# Side-chain changes in a nanobody against an Anaerostipes haloacid dehalogenase

The target was a haloacid dehalogenase from Anaerostipes.

Target sequence: MKKLLIFDMDGLMFESGKMAFRGYLESARKYDYQMTHDVYYYLTGRTCEEIYDEMKNLYGSENDTRTWREEMLRSKQEILEKEQKIGKKPGLLELLQYCRENEIQTAMASSNDLMMIRQYLQMEQMEGMIPFIVSGEEVRRGKPDPEIFQKACRKAGAEPEEVLVLEDSMVGILAANRAGYQSVWIEDDITELPEYDGKIKLKKSLDRKNMKWGRPDFVCKSLKEVVNLLKEL

Starting nanobody, numbered sequentially along the chain: EVQLVESGGGLVQAGGSLGLSCSASGLIFDDSIMGWYRQAPGKQREFVARIFPDGWKNYADTVKGRFTISRDNAKNTVYLQMNSLKPEDTAVYYCSSLDRDNNDYWGQGTLVTVSS

Co-folded model of the target and the binder:
Amino acid sequence: MKKLLIFDMDGLMFESGKMAFRGYLESARKYDYQMTHDVYYYLTGRTCEEIYDEMKNLYGSENDTRTWREEMLRSKQEILEKEQKIGKKPGLLELLQYCRENEIQTAMASSNDLMMIRQYLQMEQMEGMIPFIVSGEEVRRGKPDPEIFQKACRKAGAEPEEVLVLEDSMVGILAANRAGYQSVWIEDDITELPEYDGKIKLKKSLDRKNMKWGRPDFVCKSLKEVVNLLKEL
Amino acid sequence: EVQLVESGGGLVQAGGSLGLSCSASGLIFDDSIMGWYRQAPGKQREFVARIFPDGWKNYADTVKGRFTISRDNAKNTVYLQMNSLKPEDTAVYYCSSLDRDNNDYWGQGTLVTVSS
Repeated sequence: MKKLLIFDMDGLMFESGKMAFRGYLESARKYDYQMTHDVYYYLTGRTCEEIYDEMKNLYGSENDTRTWREEMLRSKQEILEKEQKIGKKPGLLELLQYCRENEIQTAMASSNDLMMIRQYLQMEQMEGMIPFIVSGEEVRRGKPDPEIFQKACRKAGAEPEEVLVLEDSMVGILAANRAGYQSVWIEDDITELPEYDGKIKLKKSLDRKNMKWGRPDFVCKSLKEVVNLLKEL
Repeated sequence: EVQLVESGGGLVQAGGSLGLSCSASGLIFDDSIMGWYRQAPGKQREFVARIFPDGWKNYADTVKGRFTISRDNAKNTVYLQMNSLKPEDTAVYYCSSLDRDNNDYWGQGTLVTVSS
């Protein structure tokens, strides 16, 4: 019986993946970097510090990817300020209600910093709805290291076999696997947004099918389907 | 057209009590998450209390134990009972709603002033 659900935030609870990709596109056009969907999926779920390192690896140390990433973050913040809304993933409030009704605890484990997490919760009127939060600032190593999920489990006082991790990212599923927790993968599909074929190219081609994905125990189309899964477990 | 109309604001001495109400129209009240936010001059709007369609309630730490939110689905009305009021509770109080399609609506606000 599951007694704790651990939620990732970006691309799982909120439509923030598309917003982040829009930021990448605007900034990639400015600095003329090739930006593909696969680059996004490779980077998402990591801490900010790790994303800086991975972007340097992807495009080469001779390119100033830090300036590109900083512009991406500025563009994303401008989008947030202009729109004042992110959007909830389908079934989020329904799933949280199911958890309340069935005495299933909830926690969030997000690679974002606490200030950004609080901003998103405020924008979506979700203050106080998730009692346990672990931010990227609280861990020594980010996803795919299991530390963030292990810390969430400890904060909630749950046993590992009672935990279900909900994730959309490659590194998140790997982290859940390494923690020994069961996991649900829910795809955050941002592929309706266009790619940009800039002059500064990836040093190594990326293909989602060939990335080091973990092995989710379950696959759901939405958080609404997680309710049905929980009834079966 | 969705309308949220707050009432019950006013001047009250510290340690006193005040009841706010919010009448809602143009929405499916029984399916809406209803809430109260407040904004003091020069500060950001902050969460106060929330009540779900199933009756579950959620409070900001700063008001827990002093404020009570409730709803009357037959009257399409949400209430905020404020007890043991402090000068720092002085603010414009806004009624809010959040429907199942993630649309949010806001009232015009009612001023609560807590004098020392």

All structures and binding effects described here were computed, and experiments might give different answers.

## Trial 1: Asn58 to Ser

The starting design served as the first reference. Its Asn58, in CDR2, only grazed the target's Glu127, Gly128 and Met129. Changing it to Ser was predicted to diminish binding. The variant could not be placed reliably on the target, and such faint original contacts offered little explanation.

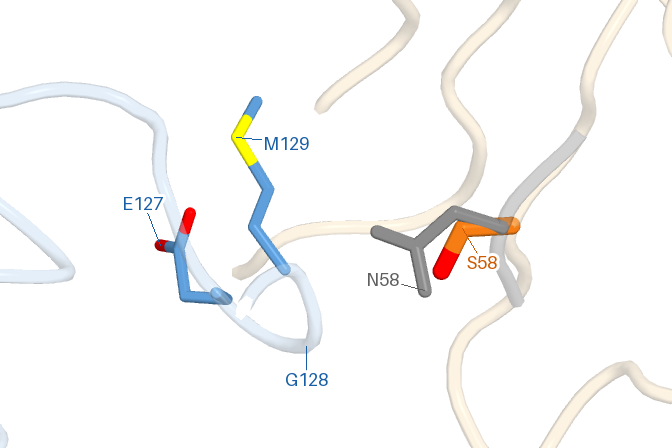
Asn58 to Ser near the target's Glu127, Gly128 and Met129, with the old side chain gray, the new one orange and target residues blue. Each close-up shows one of several predicted models, with close polar atoms joined by dashes; the discussion ignores those that don't recur across predictions.

## Trial 2: Leu98 to Phe

Leu98, in CDR3, rested against the target's Gln125. Phe in its place was expected to hurt. No dependable binding arrangement emerged, perhaps because the larger, rigid ring did not fit the space that leucine occupied.

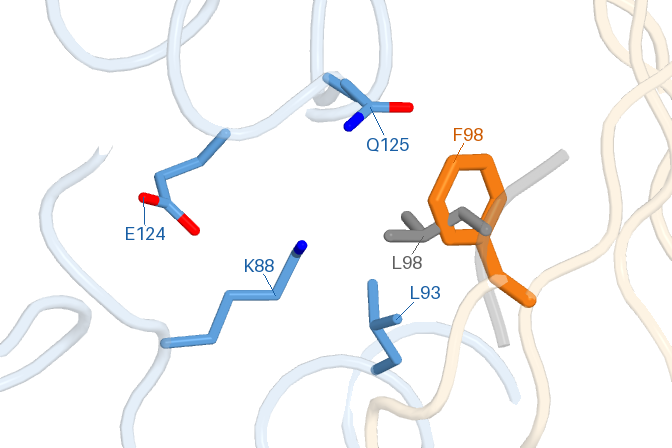
Leu98 to Phe, with the target's Lys88, Leu93, Glu124 and Gln125.

## Trial 3: Asn102 to Phe

Further along CDR3, Asn102 lay against the target's Lys88. The change to Phe was predicted to diminish binding greatly, and left the nanobody's position uncertain. A bulky side chain unable to form hydrogen bonds may have been ill suited to this target loop.

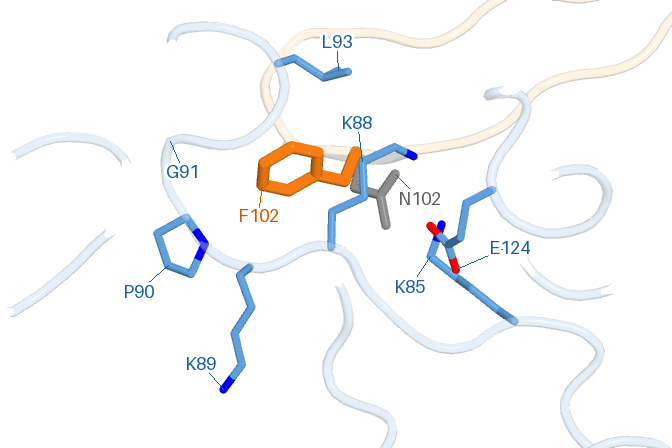
Asn102 to Phe beside the target's Lys88, Lys89, Pro90 and Gly91.

## Trial 4: Asp104 to Leu

Asp104 of CDR3 formed a salt bridge with the target's Lys85. Replacing it with Leu was expected to hurt badly. The modelled complex became unreliable, plausibly because a hydrocarbon side chain could neither pair with lysine nor accept hydrogen bonds.

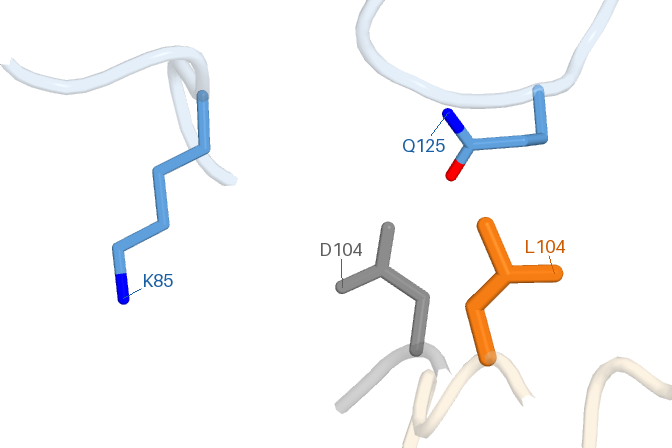
Asp104 to Leu, with the target's Lys85 and Gln125.

## Trial 5: Asn102 to Gln

The nanobody's Asn102, still resting on the target's Lys88, was lengthened by one methylene group to Gln. This was predicted to boost binding, and the variant became the reference.

Gln102 touched the target's Lys88 and Leu93 and hydrogen-bonded to the backbone of Lys89, Leu92 and Leu93. The nanobody's Ser97 also gained a backbone hydrogen bond to the target's Gln125. In this setting, the extra length probably brought the amide within reach of main-chain groups where the target loop entered a helix.

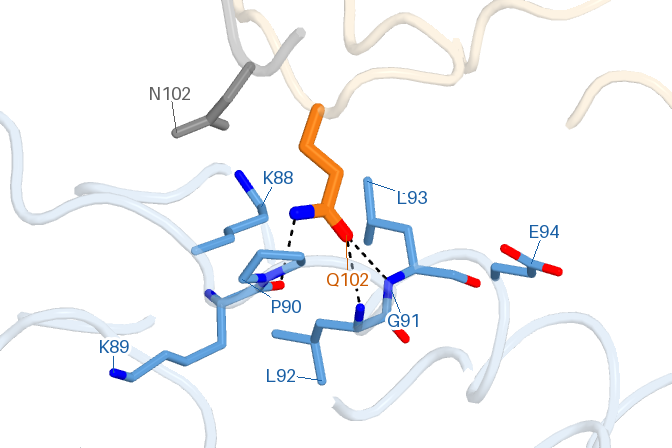
Asn102 to Gln beside the target segment from Lys88 to Glu94.

## Trial 6: Gln102 to Tyr and Asp104 to Glu

Two CDR3 changes were combined: Gln102, with its bonds to the target backbone, became Tyr, and Asp104, the partner of the target's Lys85, became Glu. A large loss of binding was predicted, with no trustworthy placement of the nanobody. Tyrosine's ring recalled the Phe of trial 3, but the longer acid could also have contributed.

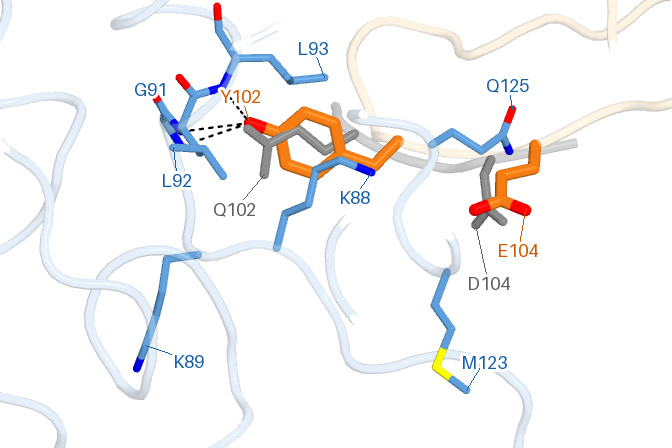
Gln102 to Tyr and Asp104 to Glu, with target residues including Lys88, Leu93 and Gln125.

## Trial 7: Ser96 to Asp

Ser96, at the base of CDR3, hydrogen-bonded to the target's Gln125. Asp at this position was expected to hurt considerably. It scarcely reached Gln125, and the neighbouring Ser97 lost its backbone bond to that residue, although the nanobody's Asn58 gained contact with the target's Gly128. The site seemed to suit a small hydroxyl better than a larger, charged group.

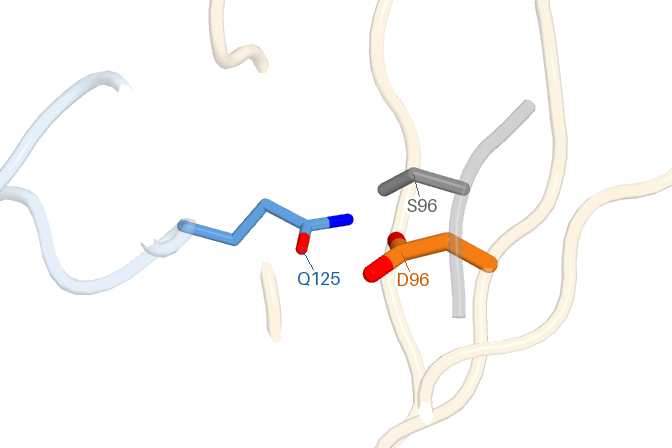
Ser96 to Asp beside the target's Gln125.

## Trial 8: Ser96 to Asn and Ser97 to Tyr

Both CDR3 serines hydrogen-bonded to the target's Gln125, Ser97 through its backbone. Changing Ser96 to Asn and Ser97 to Tyr was predicted to diminish binding sharply. Neither new residue held a lasting target contact, while the nanobody's Asn58 again met the target's Gly128. Added bulk may have disturbed the base of the loop, though the two effects could not be separated.

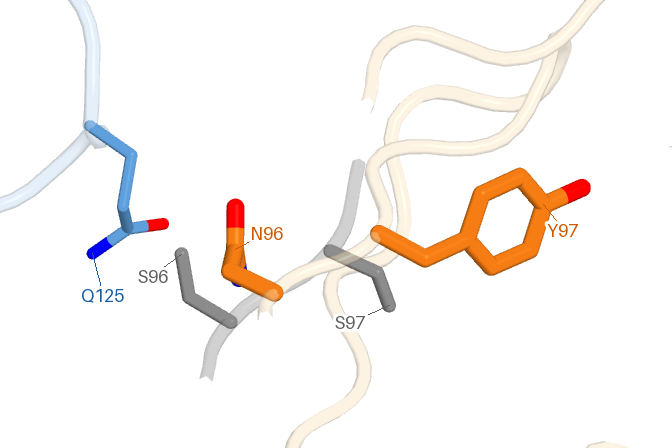
Ser96 to Asn and Ser97 to Tyr, with the target's Gln125.

## Trial 9: Phe52 to Leu and Asp54 to Gly

In CDR2, Phe52 lay against the target's Arg100 and Met129, while Asp54 formed a salt bridge with that arginine and sat near the like-charged Glu101. Changing Phe52 to Leu and Asp54 to Gly was expected to hurt severely. The variant had no well-defined position. Losing the ring, the charge pair or both presumably outweighed any relief of repulsion.

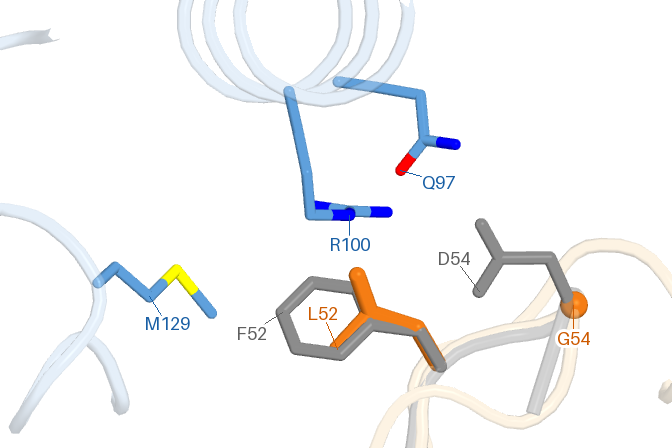
Phe52 to Leu and Asp54 to Gly, with the variant laid onto the earlier design's pose beside the target's Gln97, Arg100 and Met129.

## Trial 10: Gln102 to Leu

The nanobody's Gln102, bonded to the backbone of the target's Lys89, Leu92 and Leu93, was changed to Leu. Predicted binding fell steeply, and the complex could not be modelled with confidence. Because leucine is close to glutamine in size, this pointed to a need for the polar amide, beyond any limit on bulk.

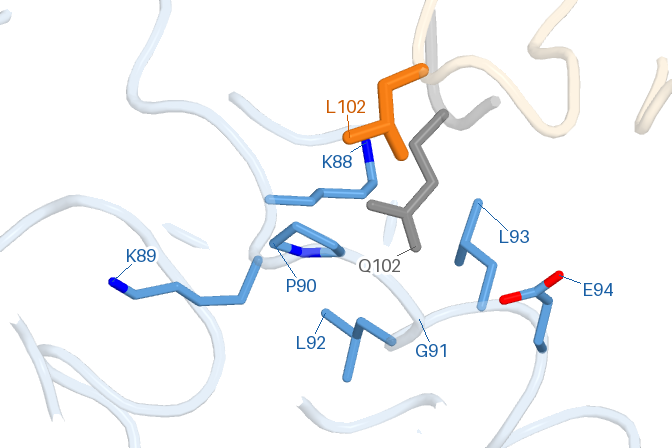
Gln102 to Leu beside the target segment from Lys88 to Glu94.

## Trial 11: Arg50 to Phe

Arg50 of CDR2 formed a salt bridge with the target's Glu127, hydrogen-bonded to the backbone of Gln125 and Glu127, and touched Met129. The change to Phe was predicted to boost binding greatly, and this variant became the reference.

Phe50 settled against the target's Gly128 and Met129. The nanobody's Phe52 and Pro53 gained contact with the target's Gln97, and its Trp56 with Met129. Meanwhile, framework Tyr37 lost its hold on the target's Glu127, and Phe52 left the target's Arg100. A flat ring probably suited the exposed glycine backbone and greasy methionine, whereas arginine's polar bonds may not have repaid the cost of shedding water.

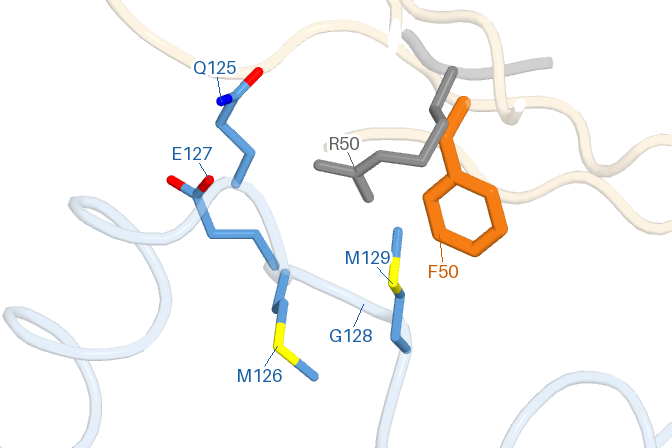
Arg50 to Phe beside the target segment from Gln125 to Met129.

## Trial 12: Phe50 to Ile

The nanobody's Phe50, covering the target's Gly128 and Met129, was changed to Ile. This was expected to hurt. Ile50 kept only the Met129 contact, and the nanobody's Trp56 lost its own contact with that methionine. Its Phe47, Phe52 and Trp106 gained contacts with the target's Gly128, Arg100 and Gln125, respectively, evidently without compensating. Hydrophobicity alone appeared insufficient without the ring's broad face.

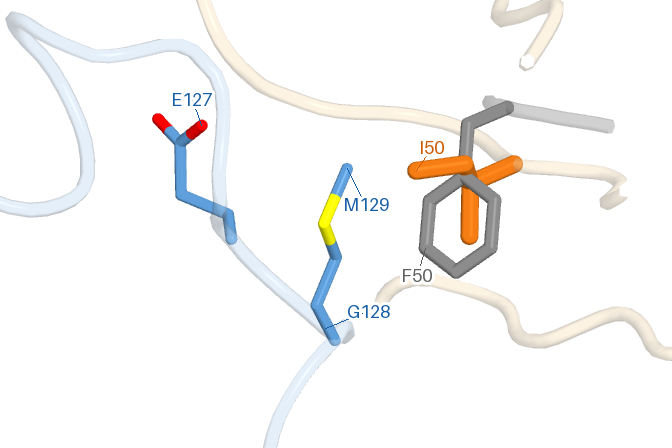
Phe50 to Ile, with the target's Glu127, Gly128 and Met129.

## Trial 13: Ser32 to Asn

Ser32, in CDR1, had no persistent contact with the target. Changing it to Asn left predicted binding essentially unchanged, and the reference was retained. Asn32 likewise stayed clear of the target, which probably explained the indifference.

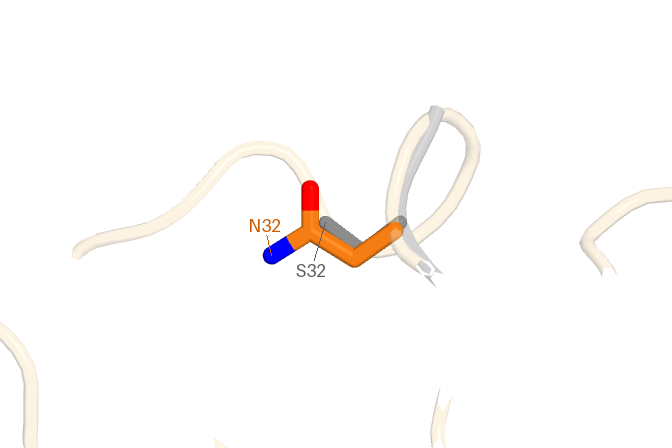
Ser32 to Asn, with no target residue close enough to be drawn.

## Trial 14: Phe50 to Arg and Leu98 to Ile

Phe50 of CDR2, on the target's Gly128 and Met129, was returned to Arg. Leu98 of CDR3, by then touching the target's Leu93 as well as Gln125, became Ile. Together they were predicted to diminish binding substantially.

The nanobody shifted on the target, and neither new residue made a stable contact. Its Ile33 left the target's Leu93, and its Phe52 and Pro53 left Gln97. Reversing trial 11 probably accounted for some of the loss, while the contribution of Ile98 remained unknown.

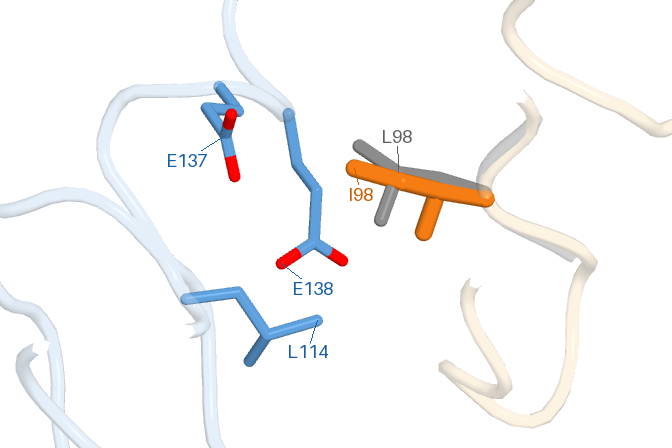
Leu98 to Ile, with the old binder laid onto the new pose near the target's Leu114, Glu137 and Glu138.

## Trial 15: Asn58 to Ser and Gln102 to Asn

Asn58 of CDR2, now hydrogen-bonded to the backbone of the target's Gly128, became Ser. Gln102 of CDR3, still bonded to the target's backbone at Lys89, Leu92 and Leu93, reverted to Asn. The pair was expected to help, and both changes were carried forward.

Ser58 made no regular target contact. Asn102 rested on the target's Lys88 and, unlike in the starting design, bonded to the backbone of Lys89 and Leu93. The nanobody's Asp31 and Ile33 reached the target's Gln97, Ile33 left Leu93, and Phe52 regained the target's Arg100. Neither change could be credited alone. Since Ser58 had been disfavoured in trial 1 and Gln102 favoured in trial 5, their effects apparently depended on context, possibly on how Phe50 seated the nanobody.

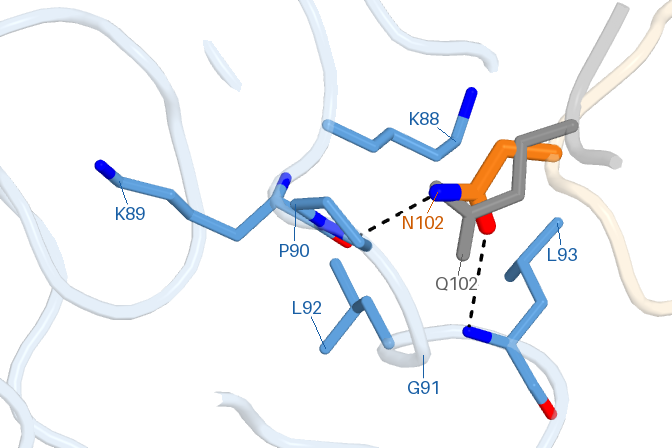
Gln102 to Asn beside the target segment from Lys88 to Leu93.

## The resulting design

The variant from trial 15 was the best overall. It differed from the start only by Arg50 to Phe and Asn58 to Ser, yet was predicted to bind far better, with a confidently modelled interface.

Final sequence: EVQLVESGGGLVQAGGSLGLSCSASGLIFDDSIMGWYRQAPGKQREFVAFIFPDGWKSYADTVKGRFTISRDNAKNTVYLQMNSLKPEDTAVYYCSSLDRDNNDYWGQGTLVTVSS

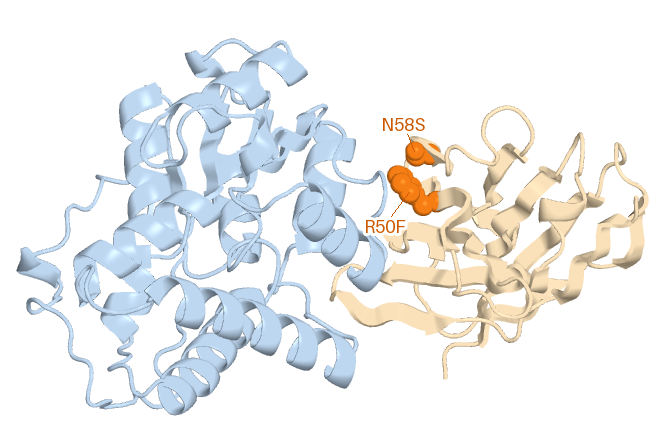
The final complex, with the target pale blue, the nanobody pale orange and side chains differing from the start as orange spheres.

## What the predictions favoured

On the CDR2 side, the predictions favoured an aromatic ring at nanobody position 50, over the target's Gly128 and Met129, in preference to Arg or Ile. The nanobody's Phe52 and Trp56 extended this cover across the target's Met129 and Arg100, with Asp54 pairing with the arginine. Phe52 and Asp54 were tested only together, and were best retained.

In CDR3, position 102 called for an amide, Asn or Gln depending on context, able to bond to the target backbone around Lys89 to Leu93. Near the target's Gln125, the predictions favoured small serines at 96 and 97, Leu at 98 and Asp at 104, which finally bonded to Gln125 instead of Lys85. Framework Tyr37 and Trp106 also rested on that glutamine, and the nanobody's Arg100 and Asp101 formed salt bridges with the target's Glu101 and Lys224, though none of these was varied.

The changes to avoid were hydrophobic side chains at nanobody positions 102 and 104, and added bulk at 96 to 98.